Substitutions in a nanobody designed against Mini-ribonuclease 3

The target was Mini-ribonuclease 3: MEEEGLLYAAPGKDPRLMQPLVLAYIGDAVYELMIRQYLIAQPNQRVHHLHQEATSYVSAKSQAKALDIWTPLLDEEELDIVRRGRNAKSGSAPRNTDIVIYRLATGFECLIGYLYCARRFGRLRELMDLILGKPLAGEASGAGPQHVAEPDPASDQPSEGD

The starting nanobody, numbered sequentially like the target, was: QVQLQESGGGSVQPGGSLTLSCAASGYTSSTIAMGWFRQAPGKENEGVAAIVVKLGPTTYADSVKGRFTISRDNAKDTVYLRMNSLKPEDTAIYYCASLNIIPGERKYRYYWGQGTQVTVSS

Predicted complex (target, then binder):
Amino acid sequence: MEEEGLLYAAPGKDPRLMQPLVLAYIGDAVYELMIRQYLIAQPNQRVHHLHQEATSYVSAKSQAKALDIWTPLLDEEELDIVRRGRNAKSGSAPRNTDIVIYRLATGFECLIGYLYCARRFGRLRELMDLILGKPLAGEASGAGPQHVAEPDPASDQPSEGD
Amino acid sequence: QVQLQESGGGSVQPGGSLTLSCAASGYTSSTIAMGWFRQAPGKENEGVAAIVVKLGPTTYADSVKGRFTISRDNAKDTVYLRMNSLKPEDTAIYYCASLNIIPGERKYRYYWGQGTQVTVSS
């Protein structure tokens, strides 16, 4: 069921129509949850270590860097969501935070909140994997150096004719 | 286009150490992550270690945690794999890999080095 895909309750409104700061509000929590889930899957589960690691991921600076990684991979709808979050009026930035970085982080959280409320969990996982390095650090069936080790003399045939 | 050049492979006895390096050249500004894969005879490719270039996180395969360390020299676009406590099962061709954004296509692609042999034998 669509409502059961979210942990508790559906937002009751089309995510495309939700206010950007509301999306960022839930996106902040969803991102923290995903980061904490990632961290507790690691061998070292000492609480002080978990705190230190989580803080480094969820800071506005780290979120801005993560958004920079994502931006060239976002489609027009996703870019629009990010832009709405970046441009949303929220008052002043938190103490000791550059206003530009704060707005980038808000755009980042807005996108996460949108994807979560729209139940695009596969897309969220794909984007998270990129900033956690997973595409290069696990069993990747089909991924490999075949193209590099063996130039593609046999498999390049029909694509050139088209 | 990104080009990757590995070095540092060779033969070592069990318990020994080696450091692999991979120098990246070309369009390195589009690099999301760099890492190492390995392929042993008769086995599938295994992702060994990765570093997210701009953000910094590192990830390791369970089989190498605690023994291998990936690092990056930001000034030289070079990543290193320091391999300690080497075992015969670490024998493989090690490939440097780069995950790069394809401009204008909203996609990423793997680029691979030529590979460097690591042999761990008695």

All structures and effects described here came from computer prediction, and none was measured.

The first mutant carried K54R in the nanobody's CDR2, where the lysine formed a salt bridge with target D68. The prediction suggested that K54R was likely a wash. The arginine kept the positive charge but lost the bridge and only grazed target K65, which implied that the bridge contributed little. The starting design was retained.

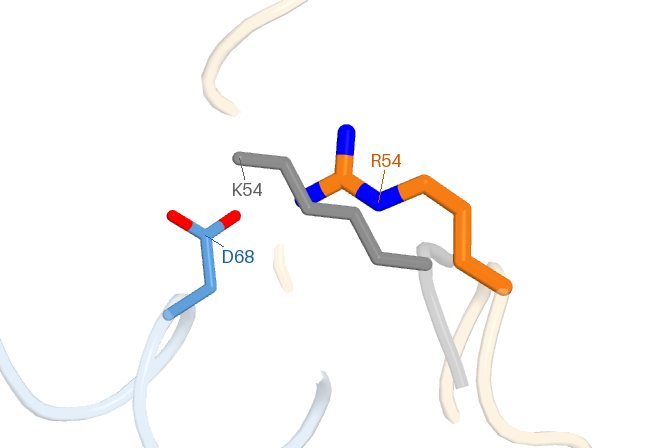
K54R near target D68, with the old side chain in gray, the new one in orange and the target in blue. The close-ups each come from a single predicted structure, whose polar contacts are dashed; the discussion ignores those that don't recur across predictions.

The next substitution was L55S, also in CDR2. The leucine lay against target S62, K65, A66, I69 and I131, all in helices. As modelled, L55S was a large loss for binding. The mutant could not be placed reliably on the target, so its contacts were unknown. A small polar serine probably could not replace the nonpolar surface that leucine buried there, and the substitution was dropped.

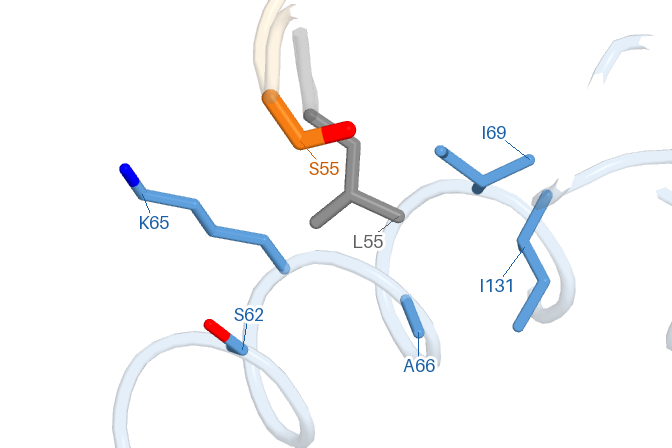
L55S laid onto the earlier design's pose, with target S62, K65, A66, I69 and I131.

In CDR3, L99Y replaced a leucine that rested on P135 and L136 in a target loop. Predicted binding by this mutant trailed that of the starting design. The tyrosine kept both contacts and reached target L130, but the nanobody shifted, and its T59 lost touch with target A137 and the backbone of L132. The larger ring seemed to fit only at the expense of contacts elsewhere, so leucine stayed.

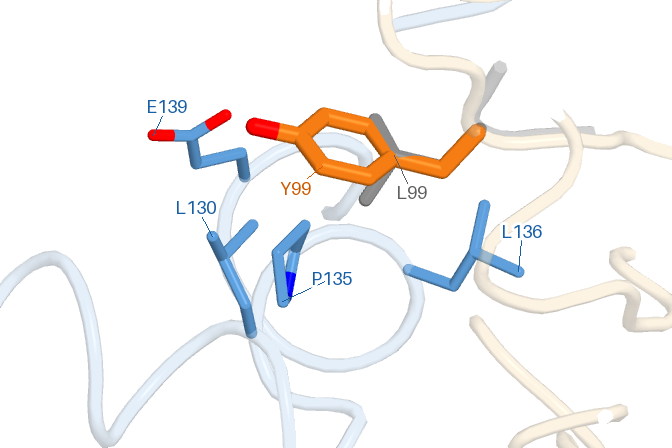
L99Y with target L130, P135, L136 and E139.

A33Q lengthened a CDR1 residue that had only brushed target L136. This substitution tended to improve binding in the prediction. The glutamine hydrogen-bonded to the backbone of target D129 and L130 and lay against G133, while nanobody Y108 gained a hydrogen bond to target E126. An amide suits the exposed backbone near the end of a helix, although this mutant alone could not show which new contact mattered. It became the best design so far.

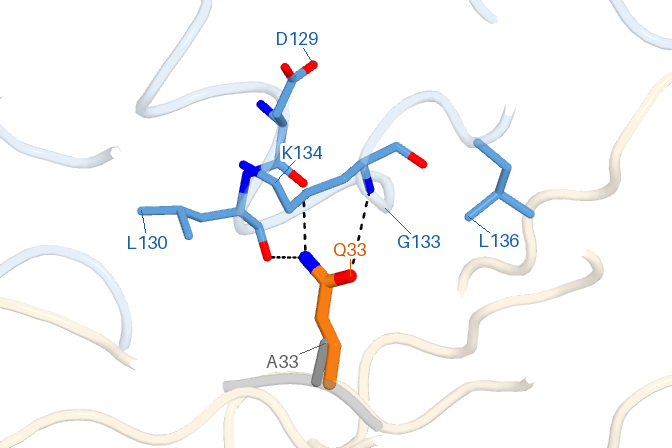
A33Q with target D129, L130, G133, K134 and L136.

On that background, Y108F removed the hydroxyl from a CDR3 tyrosine that touched target L73 and L130 and hydrogen-bonded to E126. In a word, the computed result was worse. Phenylalanine held on to L130 but lost both L73 and E126. The hydroxyl probably contributed a useful bond and also helped to position the ring. Tyrosine was kept.

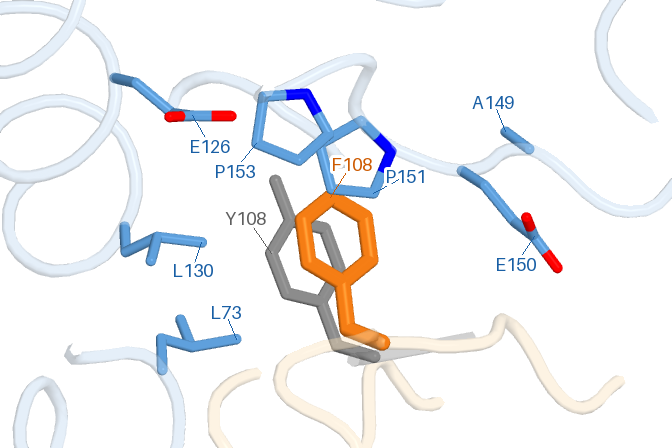
Y108F with target residues including L73, E126 and L130.

V52M altered a CDR2 valine that sat against target I131 and L132. If tested, this mutant would be expected to come out far behind the best design so far. Methionine touched only I131, and nanobody P57 lost its contact with target Y57. Both side chains are hydrophobic, so shape was the likelier problem: a long, flexible chain may have fitted poorly where a compact, branched one had been. The substitution was discarded.

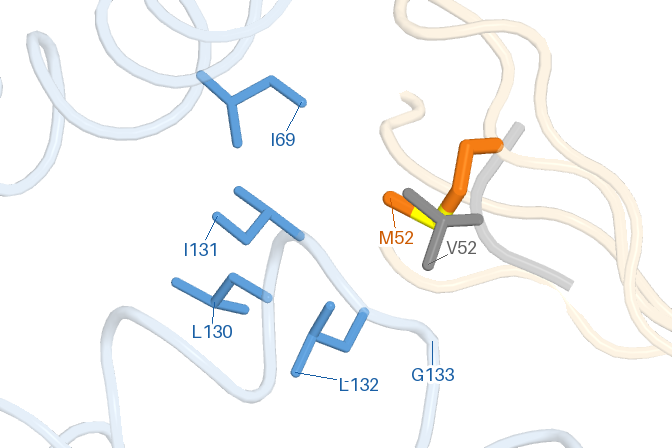
V52M with target I69, L130, I131, L132 and G133.

P57F replaced the CDR2 proline that leaned on the target's Y57. By prediction, P57F was likely an improvement. The phenylalanine met the same tyrosine, and nanobody L55 regained contact with target S62, although framework W112 lost target G144. An aromatic ring plausibly offered the tyrosine a broader surface, and removing proline may also have relaxed the loop. The design with A33Q and P57F became the best so far.

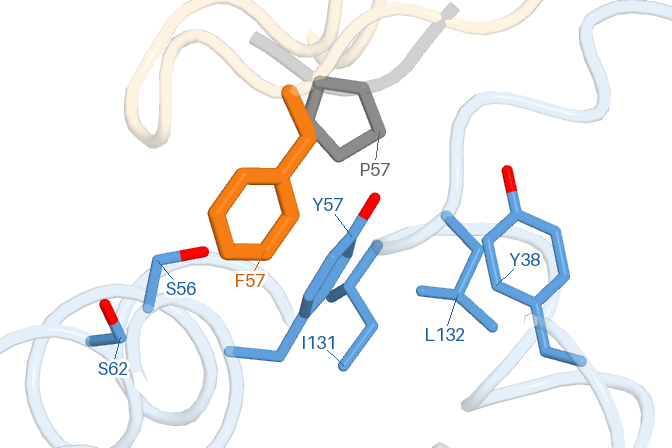
P57F with target Y38, S56, Y57, S62, I131 and L132.

L55A shortened the CDR2 leucine that still covered target S62, K65, A66, I69 and I131. The model counted L55A as a loss for binding. Alanine made only glancing contact with target K65 and I69, and nanobody V52 came away from target L132. Since a small nonpolar residue had now fallen short as well as a small polar one, the site appeared to need leucine's hydrophobic bulk. L55 was retained.

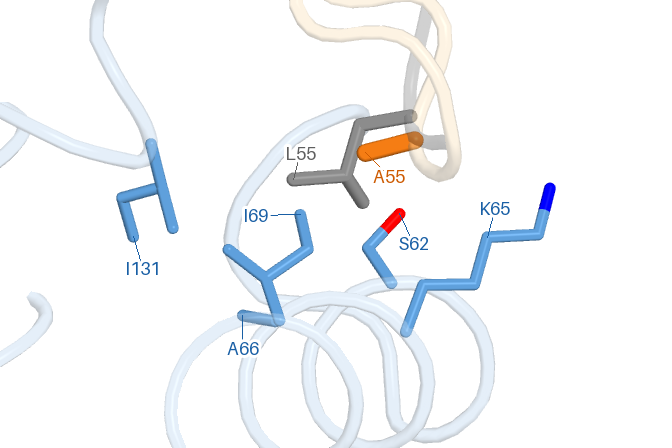
L55A with target S62, K65, A66, I69 and I131.

I101V trimmed a CDR3 isoleucine that touched target P72. Predicted binding by the mutant resembled that of the best design so far. Valine reached both P72 and L73 of the target, and framework Q39 and N45 picked up hydrogen bonds to target Q146 and the backbone of A143, with no net benefit. Either branched side chain seemed adequate for this nonpolar patch, and isoleucine was left in place.

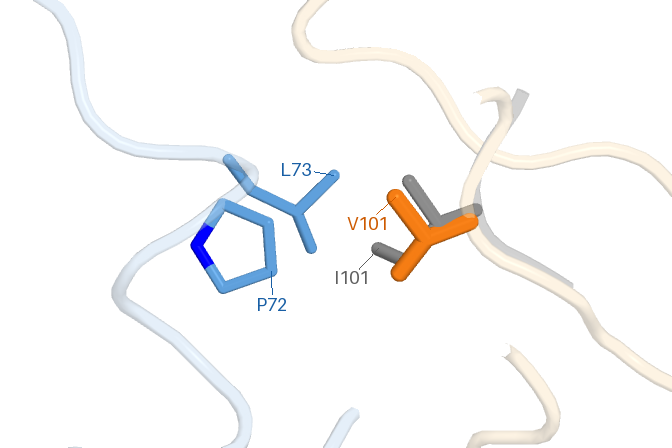
I101V with target P72 and L73.

I102V made the same substitution at the neighboring CDR3 position, which had no lasting contact with the target. It tended to leave modelled binding alone. Valine likewise found no stable partner, although framework N45 and W112 gained contacts with target A143 and G144. A conservative change at an unengaged position presumably had little to disturb. It was not carried forward.

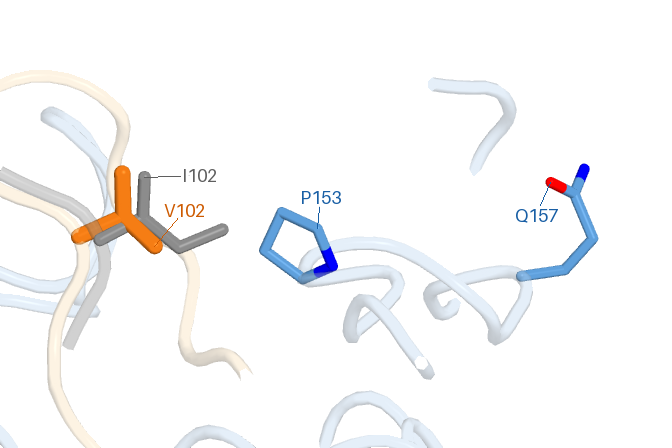
I102V with target P153 and Q157.

K54A removed the charge from the CDR2 lysine, which at this stage paired with target D68 and lay against I69. The computed effect was best summed up as neutral. Alanine gave up the salt bridge but still touched target I69, and nanobody A97 gained contact with target L136. Together with K54R, this suggested that the bridge was dispensable, as ion pairs competing with water often are. The design kept its lysine.

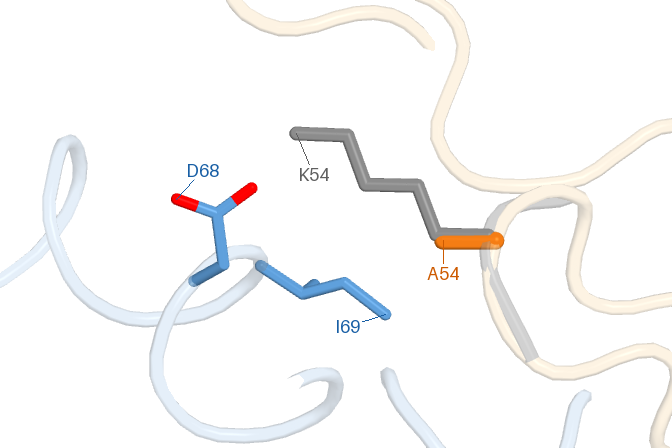
K54A with target D68 and I69.

Q33L put a nonpolar side chain in place of the CDR1 glutamine, which bonded to the backbone of target D129 and L130 and touched G133. In a test, the mutant would be expected to come out level with the best design so far. The nanobody shifted, and leucine settled against target G133, P135 and L136. The backbone bonds disappeared, as did the bond from nanobody Y108 to target E126. New nonpolar contact may have offset those losses. Glutamine stayed.

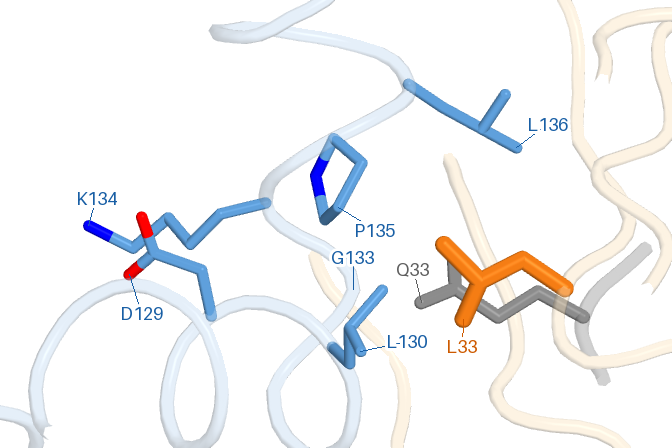
Q33L with target D129, L130, G133, K134, P135 and L136.

T59Y enlarged a CDR2 threonine that hydrogen-bonded to target Y38 and the backbone of L132. The prediction marked T59Y as a likely improvement. Tyrosine gave up those bonds and lay along target G133, K134 and P135. The nanobody moved, bringing its Y108 against target E126 and L136 and letting its Y110 bond to the L136 backbone, while its F37 lost L136. The ring probably suited the exposed loop, though the new pose may have shared the credit. This became the best design so far, with A33Q, P57F and T59Y.

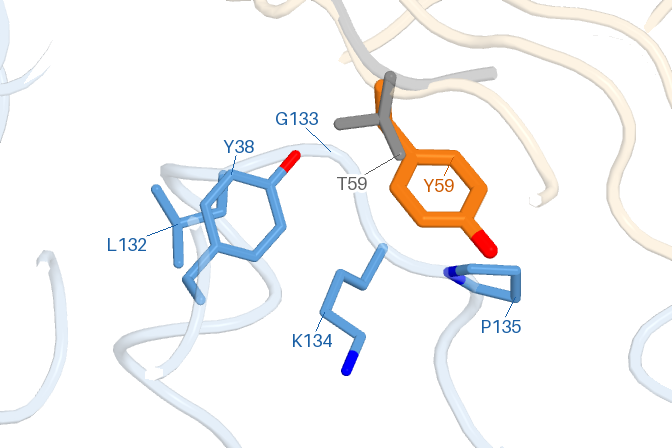
T59Y with target Y38, L132, G133, K134 and P135.

F57P then restored the original CDR2 proline in place of the phenylalanine resting on target Y57. As computed, the reversion was a loss for binding. Proline touched target Y57 and L132, and nanobody T58 and W112 gained hydrogen bonds, but nanobody K54 lost target I69 and L55 lost target S62. Phenylalanine, now preferred in two backgrounds, seemed to help seat the neighboring CDR2 residues as well, and it was kept.

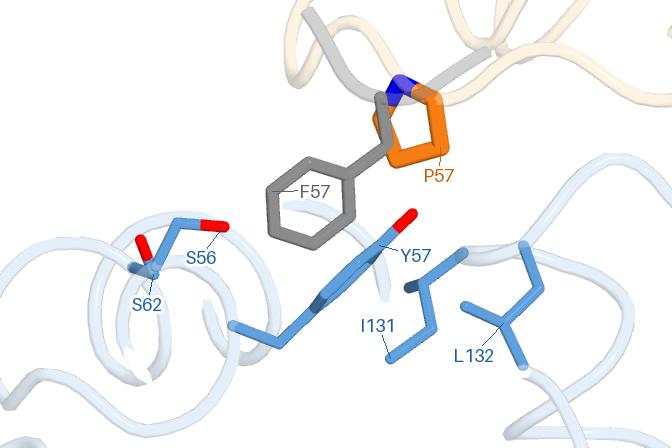
F57P with target S56, Y57, S62, I131 and L132.

Q33S shortened the CDR1 glutamine that reached target G133 and the backbone of D129 and L130. Modelled binding by this mutant resembled that of the best design so far. Serine made no persistent contact, while nanobody I32 came to rest on target I69. The contacts did not readily explain why serine matched glutamine when alanine had not, though the rest of the design had changed in between. Glutamine remained, but its hydrogen bonds did not appear essential.

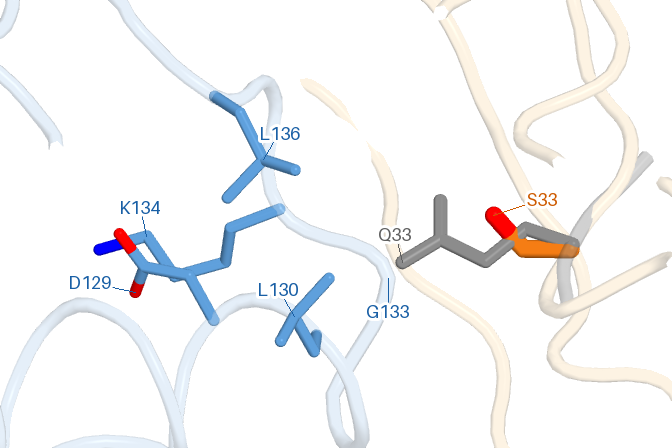
Q33S with target D129, L130, G133, K134 and L136.

R106I replaced a CDR3 arginine that touched target L73 and D75, hydrogen-bonded to the backbone of L74 and formed a salt bridge with E76. The substitution tended to leave predicted binding unchanged. Isoleucine retained only the contact with target L73. The polar interactions may have repaid little more than the cost of stripping water from the charged groups. The substitution was not adopted.

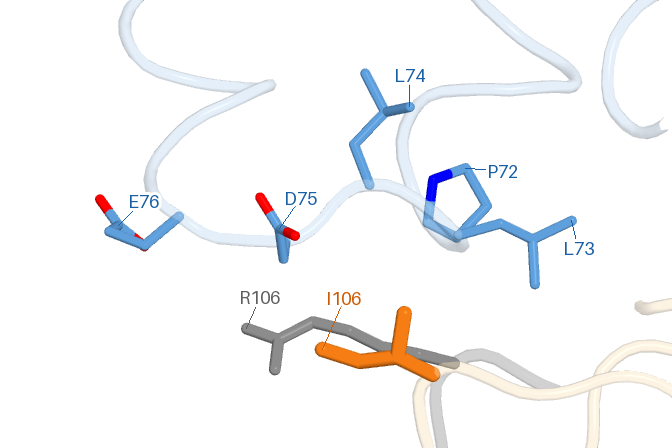
R106I with target P72, L73, L74, D75 and E76.

The best design overall carried A33Q, P57F and T59Y. It had a confidently modelled interface and was predicted to bind far better than the starting nanobody.

Its sequence was: QVQLQESGGGSVQPGGSLTLSCAASGYTSSTIQMGWFRQAPGKENEGVAAIVVKLGFTYYADSVKGRFTISRDNAKDTVYLRMNSLKPEDTAIYYCASLNIIPGERKYRYYWGQGTQVTVSS

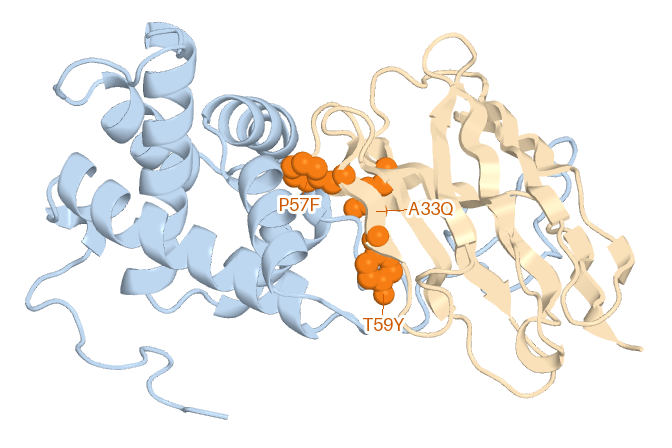
The final complex, with the target in pale blue, the nanobody in pale orange and the side chains that differ from the start as orange spheres.

Against this target, the predictions favored well-fitted nonpolar and aromatic side chains, above all in CDR2. They called for a compact valine at nanobody position 52 against target I131 and L132, and for the bulk of leucine at 55 on the helical patch around target A66 and I69. Aromatic rings were preferred at 57, against target Y57, and at 59, along the target loop from G133 to P135. In CDR3, they favored leucine at 99 beside target L136, and tyrosine at 108, with its ring on target L130 and its hydroxyl toward E126.

Other nanobody positions allowed more freedom. Glutamine at 33 was predicted to improve on alanine, but leucine and serine matched it in later designs. Valine served as well as isoleucine at 101 and 102, and the salt bridges from 54 and 106 could each be lost without evident cost. The predictions argued against a small residue at 55, a long methionine at 52, proline at 57, a bulky ring at 99 and removal of the hydroxyl at 108.